Scientist: The target is a STAS/SEC14 domain-containing protein from Rheinheimera: MKDAKPAYELCLEQQTLWVRAIGVWTSRDIREYIGDFRDIVQPIIDRPWALVLDVRDWQTSPKEIFAGVTDNSNWCVQHGLAHVIALLPADHVIGWQFLKATAIEMPDALVRQRADTADEARRNLFAAGFLEVNVLPEDQKTG

The starting binder is a nanobody, numbered sequentially along the chain: DVQLVESGGGLVQPGGSLRLSCAASESIAGIDFMAWYRQGPGEQRELVAVISSGGGTDYADSVKGRFTISRDNAKNMVYLLMSNLRPEDTAVYYCNRVWDTPWGQGTQVTVSS

Here is the predicted structure of the unmutated complex.
């Protein structure tokens, strides 16, 4: 049996939280995600921060999951989220589910963008001041 | 930036039909999702319909079976065909690239007897 893949991956980098959502989620997955999300982001929520939502590998999930996504979206806005970039899925059903949960009504001050790749997202976050080029994850330091 | 101009709204009686158009200033062929939203009097803007680059579509429950979204990438157009209109469909309708800003001016649809 091959190694099981996680339902999500979270990585905090400077003033940016990177989220990758993977596969079909259960009610346990969304509860654990929200808990882990809110725990990992604590060091940066006292100032404006950014979020990258990579949902390209996310799959259709029960509708109850997306109520949790909406709740967490509201929480982020209430806790200083200033910039969010989504890497969107191609599947229209998953696209609808994600968009309905996250795109209904956002404050005008929140900047929302789409990106096709992580590199594009990094350039946008650098331009917006949420990442610095000379402070990268250790595996990206060269030279 | 892509500019989007909505048109085709108007006054219509209940049960009537309208076709809304959304003209894009640049190519939409590479845009993975285009959508129609609406905002009724005193209400929040809500997602009504979405269409993917591959032609897949989805709709709010309140409009399923009555509204049809389509896109014509060659003409840089997105359409919303609205049938069997009801007074609660009265709203300003907006076209947008999904998860993008800014909003256009929209087009008013009024359903009144």

Where does it sit?

Colleague: It covers a target helix carrying H92, W96 and L99, and neighbouring strands carrying V84, A86 and R112 to R114. All structures and binding effects here are computed, not measured.

Scientist: What does V98A+D100E do in CDR3? Binder V98 touches target L99, while D100 only grazes target R112.

Colleague: Predicted affinity increases, making this the working design. A98 still touches target L99. E100 lies against target Q113 and R114, hydrogen bonding to the R114 backbone, and binder T101 gains a backbone bond with target R112. CDR3 probably fits the strand better, though this variant cannot separate the two substitutions.

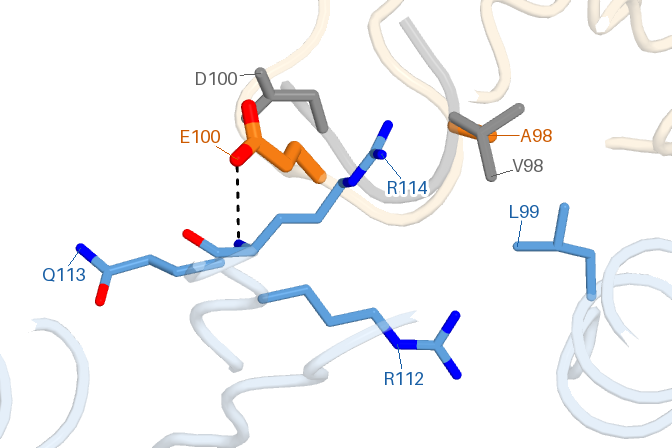
V98A+D100E beside target L99 and R112 to R114, with old side chains gray, new ones orange and target residues blue. Only one of the repeated predictions is pictured each time, with dashes for its possible hydrogen bonds; the text goes by what most predictions agree on, which may be fewer bonds.

Scientist: And D58N? That CDR2 aspartate rests against target W96.

Colleague: It is predicted to bind better, so we keep it. N58 retains that contact, and binder V50 now reaches target L99. A neutral amide may be easier to bury beside tryptophan than a charge.

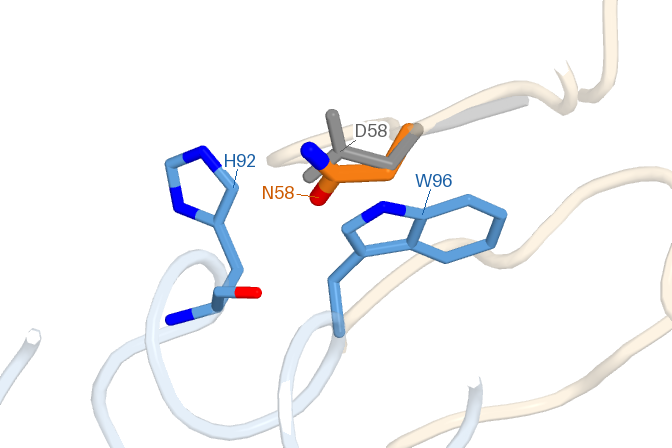
D58N with target H92 and W96.

Scientist: What about reverting with E100D? The glutamate contacts target Q113 and R114.

Colleague: Predicted affinity is lower, and E100 stays. Aspartate makes the same contacts, so they don't explain the difference. The longer side chain may simply reach with less strain.

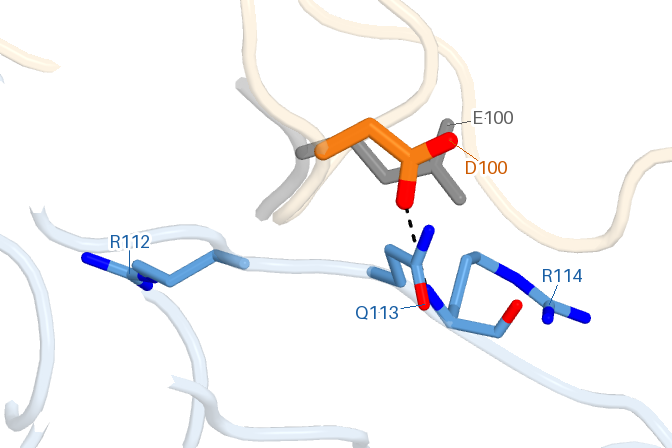
E100D with target R112, Q113 and R114.

Scientist: How about T57L, where the CDR2 threonine just brushes target H92?

Colleague: Predicted affinity is essentially unchanged, and we retain threonine. Leucine is equally peripheral, so its greasy surface probably has little to cover.

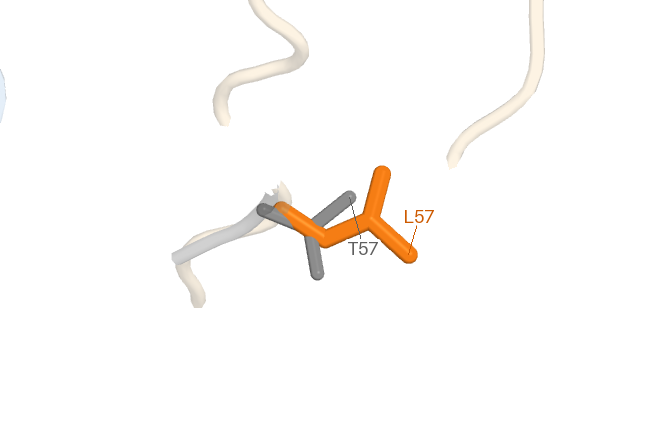
T57L, with no target residue close enough to draw.

Scientist: In CDR1, D32 makes a backbone hydrogen bond to target R114. What happens with D32Y?

Colleague: The variant is predicted to bind far worse, so D32 remains. Tyrosine meets target P89 and A90, but the bond disappears and binder F33 loses target L99. The bulky ring may displace the loop.

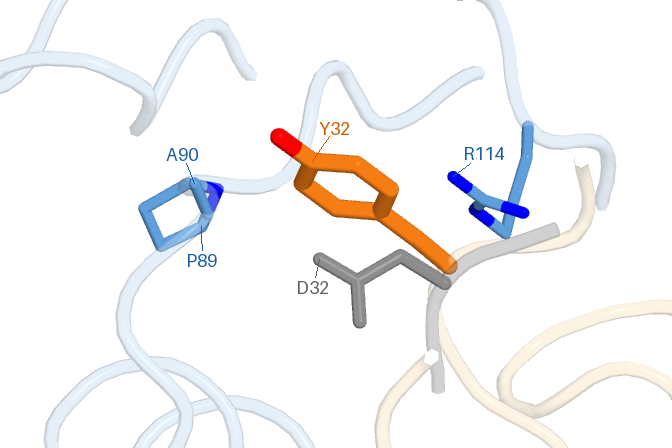
D32Y with target P89, A90 and R114.

Scientist: Binder R97 in CDR3 sits near target R114, two positive charges together. What does R97E do?

Colleague: Predicted affinity decreases sharply, and we keep arginine. Glutamate scarcely reaches R114, and binder D32 and F33 both lose their backbone bonds to it. Arginine may help hold the loops in shape, which charge pairing alone would overlook.

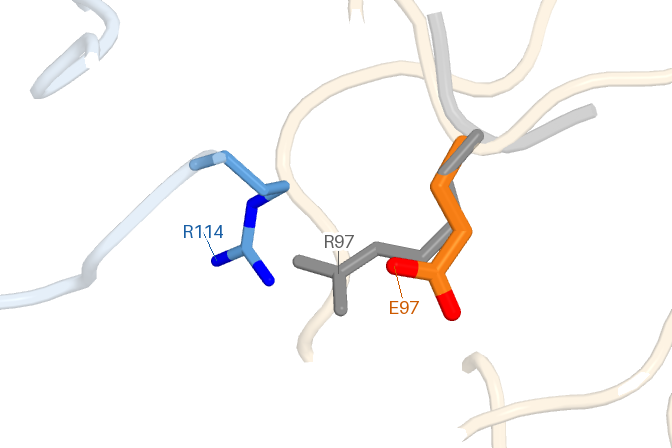
R97E with target R114.

Scientist: And T101V? This CDR3 threonine hydrogen bonds to the target R112 backbone.

Colleague: That is predicted to bind worse, so T101 stays. Valine touches target M106, V111 and R112, but the hydrogen bonds are gone. Since the shapes are similar, the missing hydroxyl is the likely cause.

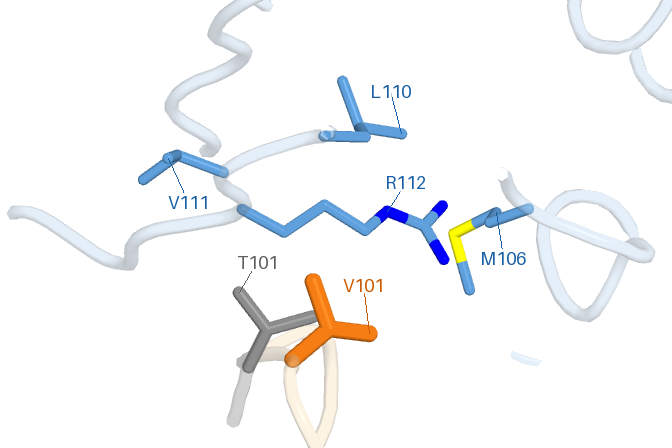
T101V with target M106, L110, V111 and R112.

Scientist: Binder W99 in CDR3 nestles among target V84, A86, F98, L99, R112 and Q113. How does W99F fare?

Colleague: Predicted affinity is higher, and F99 joins the working design. It keeps those contacts, adds target R114 and makes a backbone bond to R112. Binder N58 also bonds to target H92. The smaller ring plausibly lets the loop settle closer while still filling this largely hydrophobic pocket.

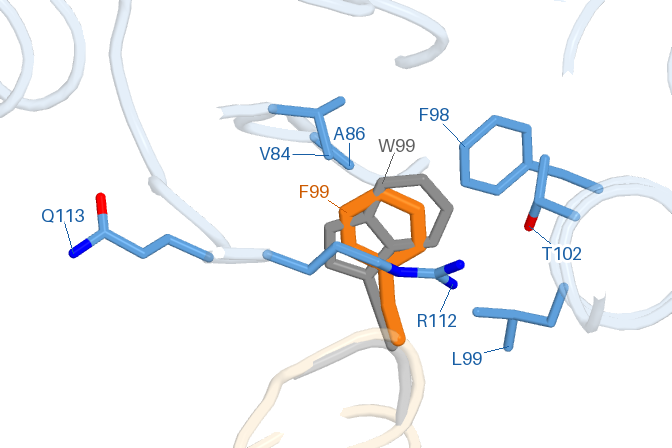
W99F with target V84, A86, F98, L99, R112 and Q113.

Scientist: What if that pocket gets valine, with F99V?

Colleague: Predicted affinity decreases, so phenylalanine stays. Valine contacts only target L99 and R112, and is probably too short to fill the space.

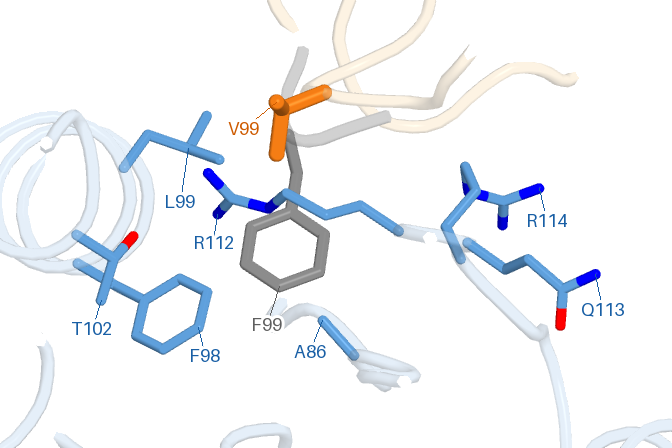
F99V with target A86, F98, L99 and R112.

Scientist: What about F33R? This CDR1 ring touches target L88, H92, G95 and L99, and its backbone bonds to R114.

Colleague: It is predicted to bind much worse, and we retain F33. The nanobody shifts, with arginine now bonding to the backbone of target G129. A charge seems poorly suited to the original, mostly nonpolar patch.

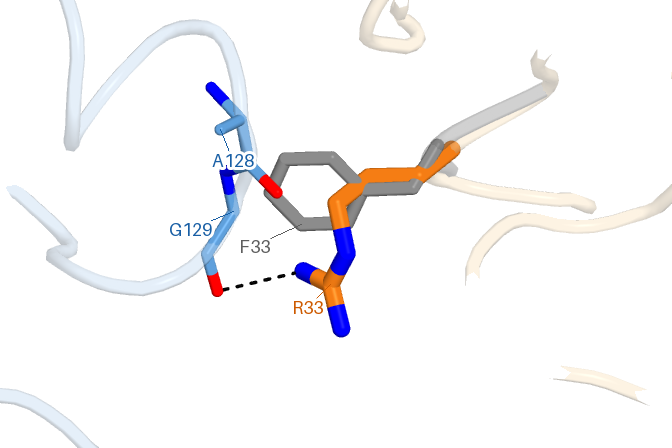
F33R near target A128 and G129, with the old binder laid onto the new pose.

Scientist: Back at the pocket between the target's helix and strands, what does F99N do?

Colleague: Predicted affinity is far lower, leaving F99 in place. Asparagine keeps only target R112, including the backbone bond. That bond apparently cannot make up for the lost hydrophobic packing.

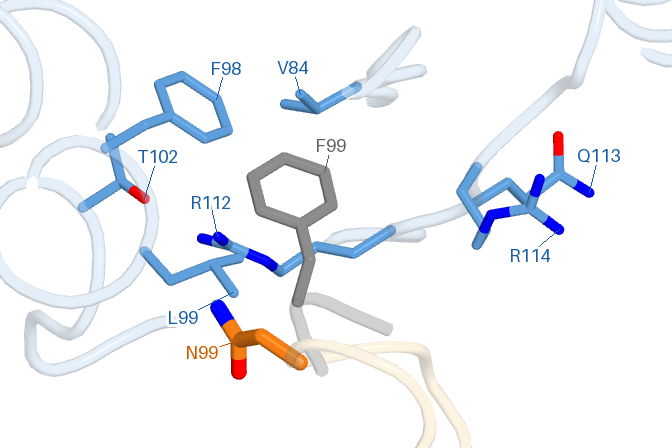
F99N with target V84, F98, L99 and R112.

Scientist: And S53R, at a CDR2 serine with no consistent target contact?

Colleague: It is predicted to bind about as well, so we leave serine. Arginine finds no steady partner either. Binder D32 trades its backbone bond to target R114 for a salt bridge, with no evident net effect.

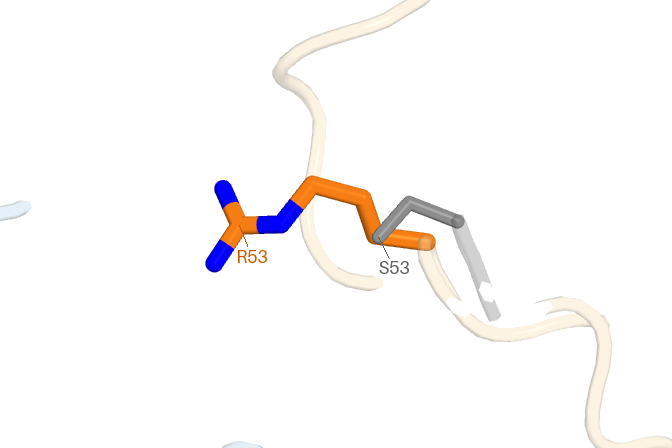
S53R, with no target residue near enough to show.

Scientist: Consider V50I+A98Q. Binder V50 touches target W96 and L99, and binder A98 touches that same leucine.

Colleague: Predicted affinity decreases steeply, and neither is kept. I50 loses target L99, Q98 spreads across target L88, L99 and R114, and both CDR1 backbone bonds to R114 vanish. Crowding is plausible, but either substitution could be responsible.

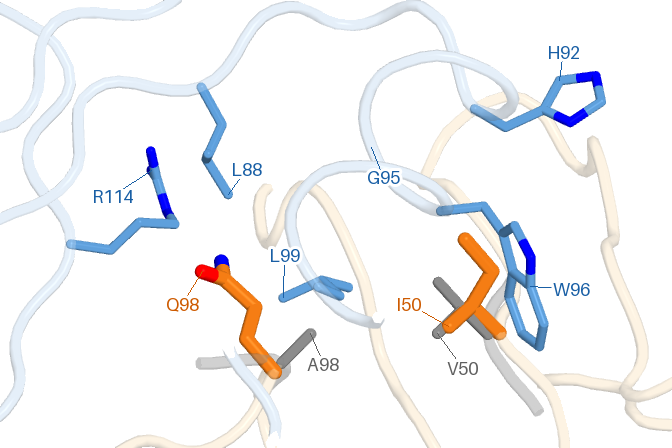
V50I+A98Q with target L88, W96, L99 and R114.

Scientist: What about F99L, putting leucine where the ring contacts target V84, A86 and their neighbours?

Colleague: The variant is predicted to bind far worse, so F99 remains. Leucine touches target L88, F98, L99 and R112 but misses V84 and A86. The pocket seems to favor a flat aromatic ring, although the contacts don't explain why leucine costs more than valine.

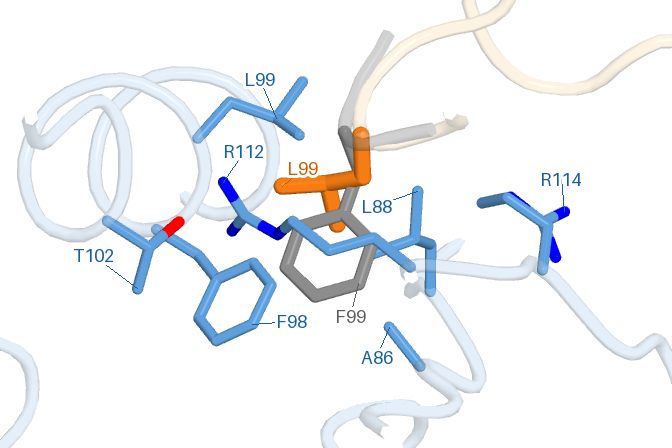
F99L with target A86, L88, F98, L99 and R112.

Scientist: How does G56S fare? That CDR2 glycine skims target H92.

Colleague: Predicted affinity hardly moves, and glycine stays. Serine rests against H92, but this small contact at the rim apparently adds little.

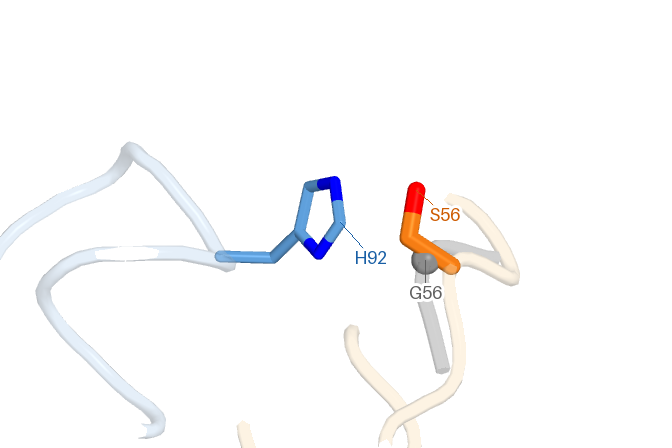
G56S with target H92.

Scientist: And F33H+E100Y? Binder F33 covers target L88, H92, G95 and L99, while E100 lies along target Q113 and R114.

Colleague: Predicted affinity is lower, so neither is adopted. H33 bonds to the target P89 backbone but loses H92 and G95. Y100 keeps Q113 but loses R114, and binder F99 loses its bond to target R112. Either substitution could be loosening the fit.

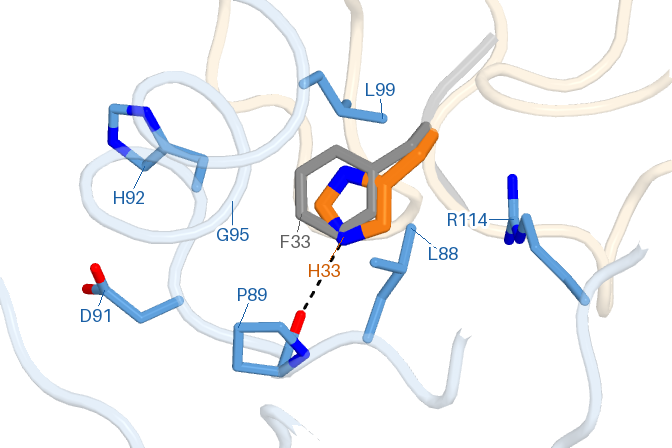
F33H with target L88, P89, H92, G95 and L99.

Scientist: Which design comes out best overall?

Colleague: The one with D58N+V98A+W99F+D100E, which is predicted to bind far better than the start: DVQLVESGGGLVQPGGSLRLSCAASESIAGIDFMAWYRQGPGEQRELVAVISSGGGTNYADSVKGRFTISRDNAKNMVYLLMSNLRPEDTAVYYCNRAFETPWGQGTQVTVSS

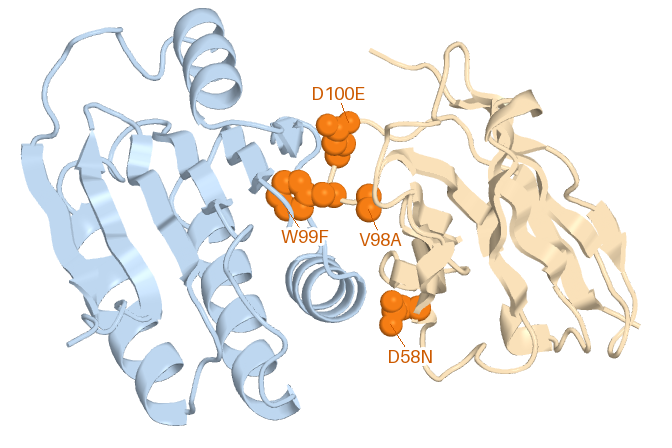
The final complex, with the target pale blue, the binder pale orange and side chains that differ from the start as orange spheres.

Scientist: So what does this target want from a binder?

Colleague: The predictions favor two aromatic anchors: binder F99 in the pocket by target V84, A86 and F98, and binder F33 against target L88 and the helix. At binder position 99, phenylalanine is preferred to tryptophan, and both to the smaller side chains tried.

They also favor hydrogen bonds along the target's R112 to R114 strand, with the longer acid at binder E100, a hydroxyl at T101, and D32 and R97 retained. Against target W96 and L99, they favor neutral N58 and compact V50 and A98, though those last two are never varied alone.

The things to avoid are a bulky ring at binder position 32, arginine at 33, charge reversal at 97 and enlarging 50 and 98 together. The substitutions tried at 53, 56 and 57 make little predicted difference.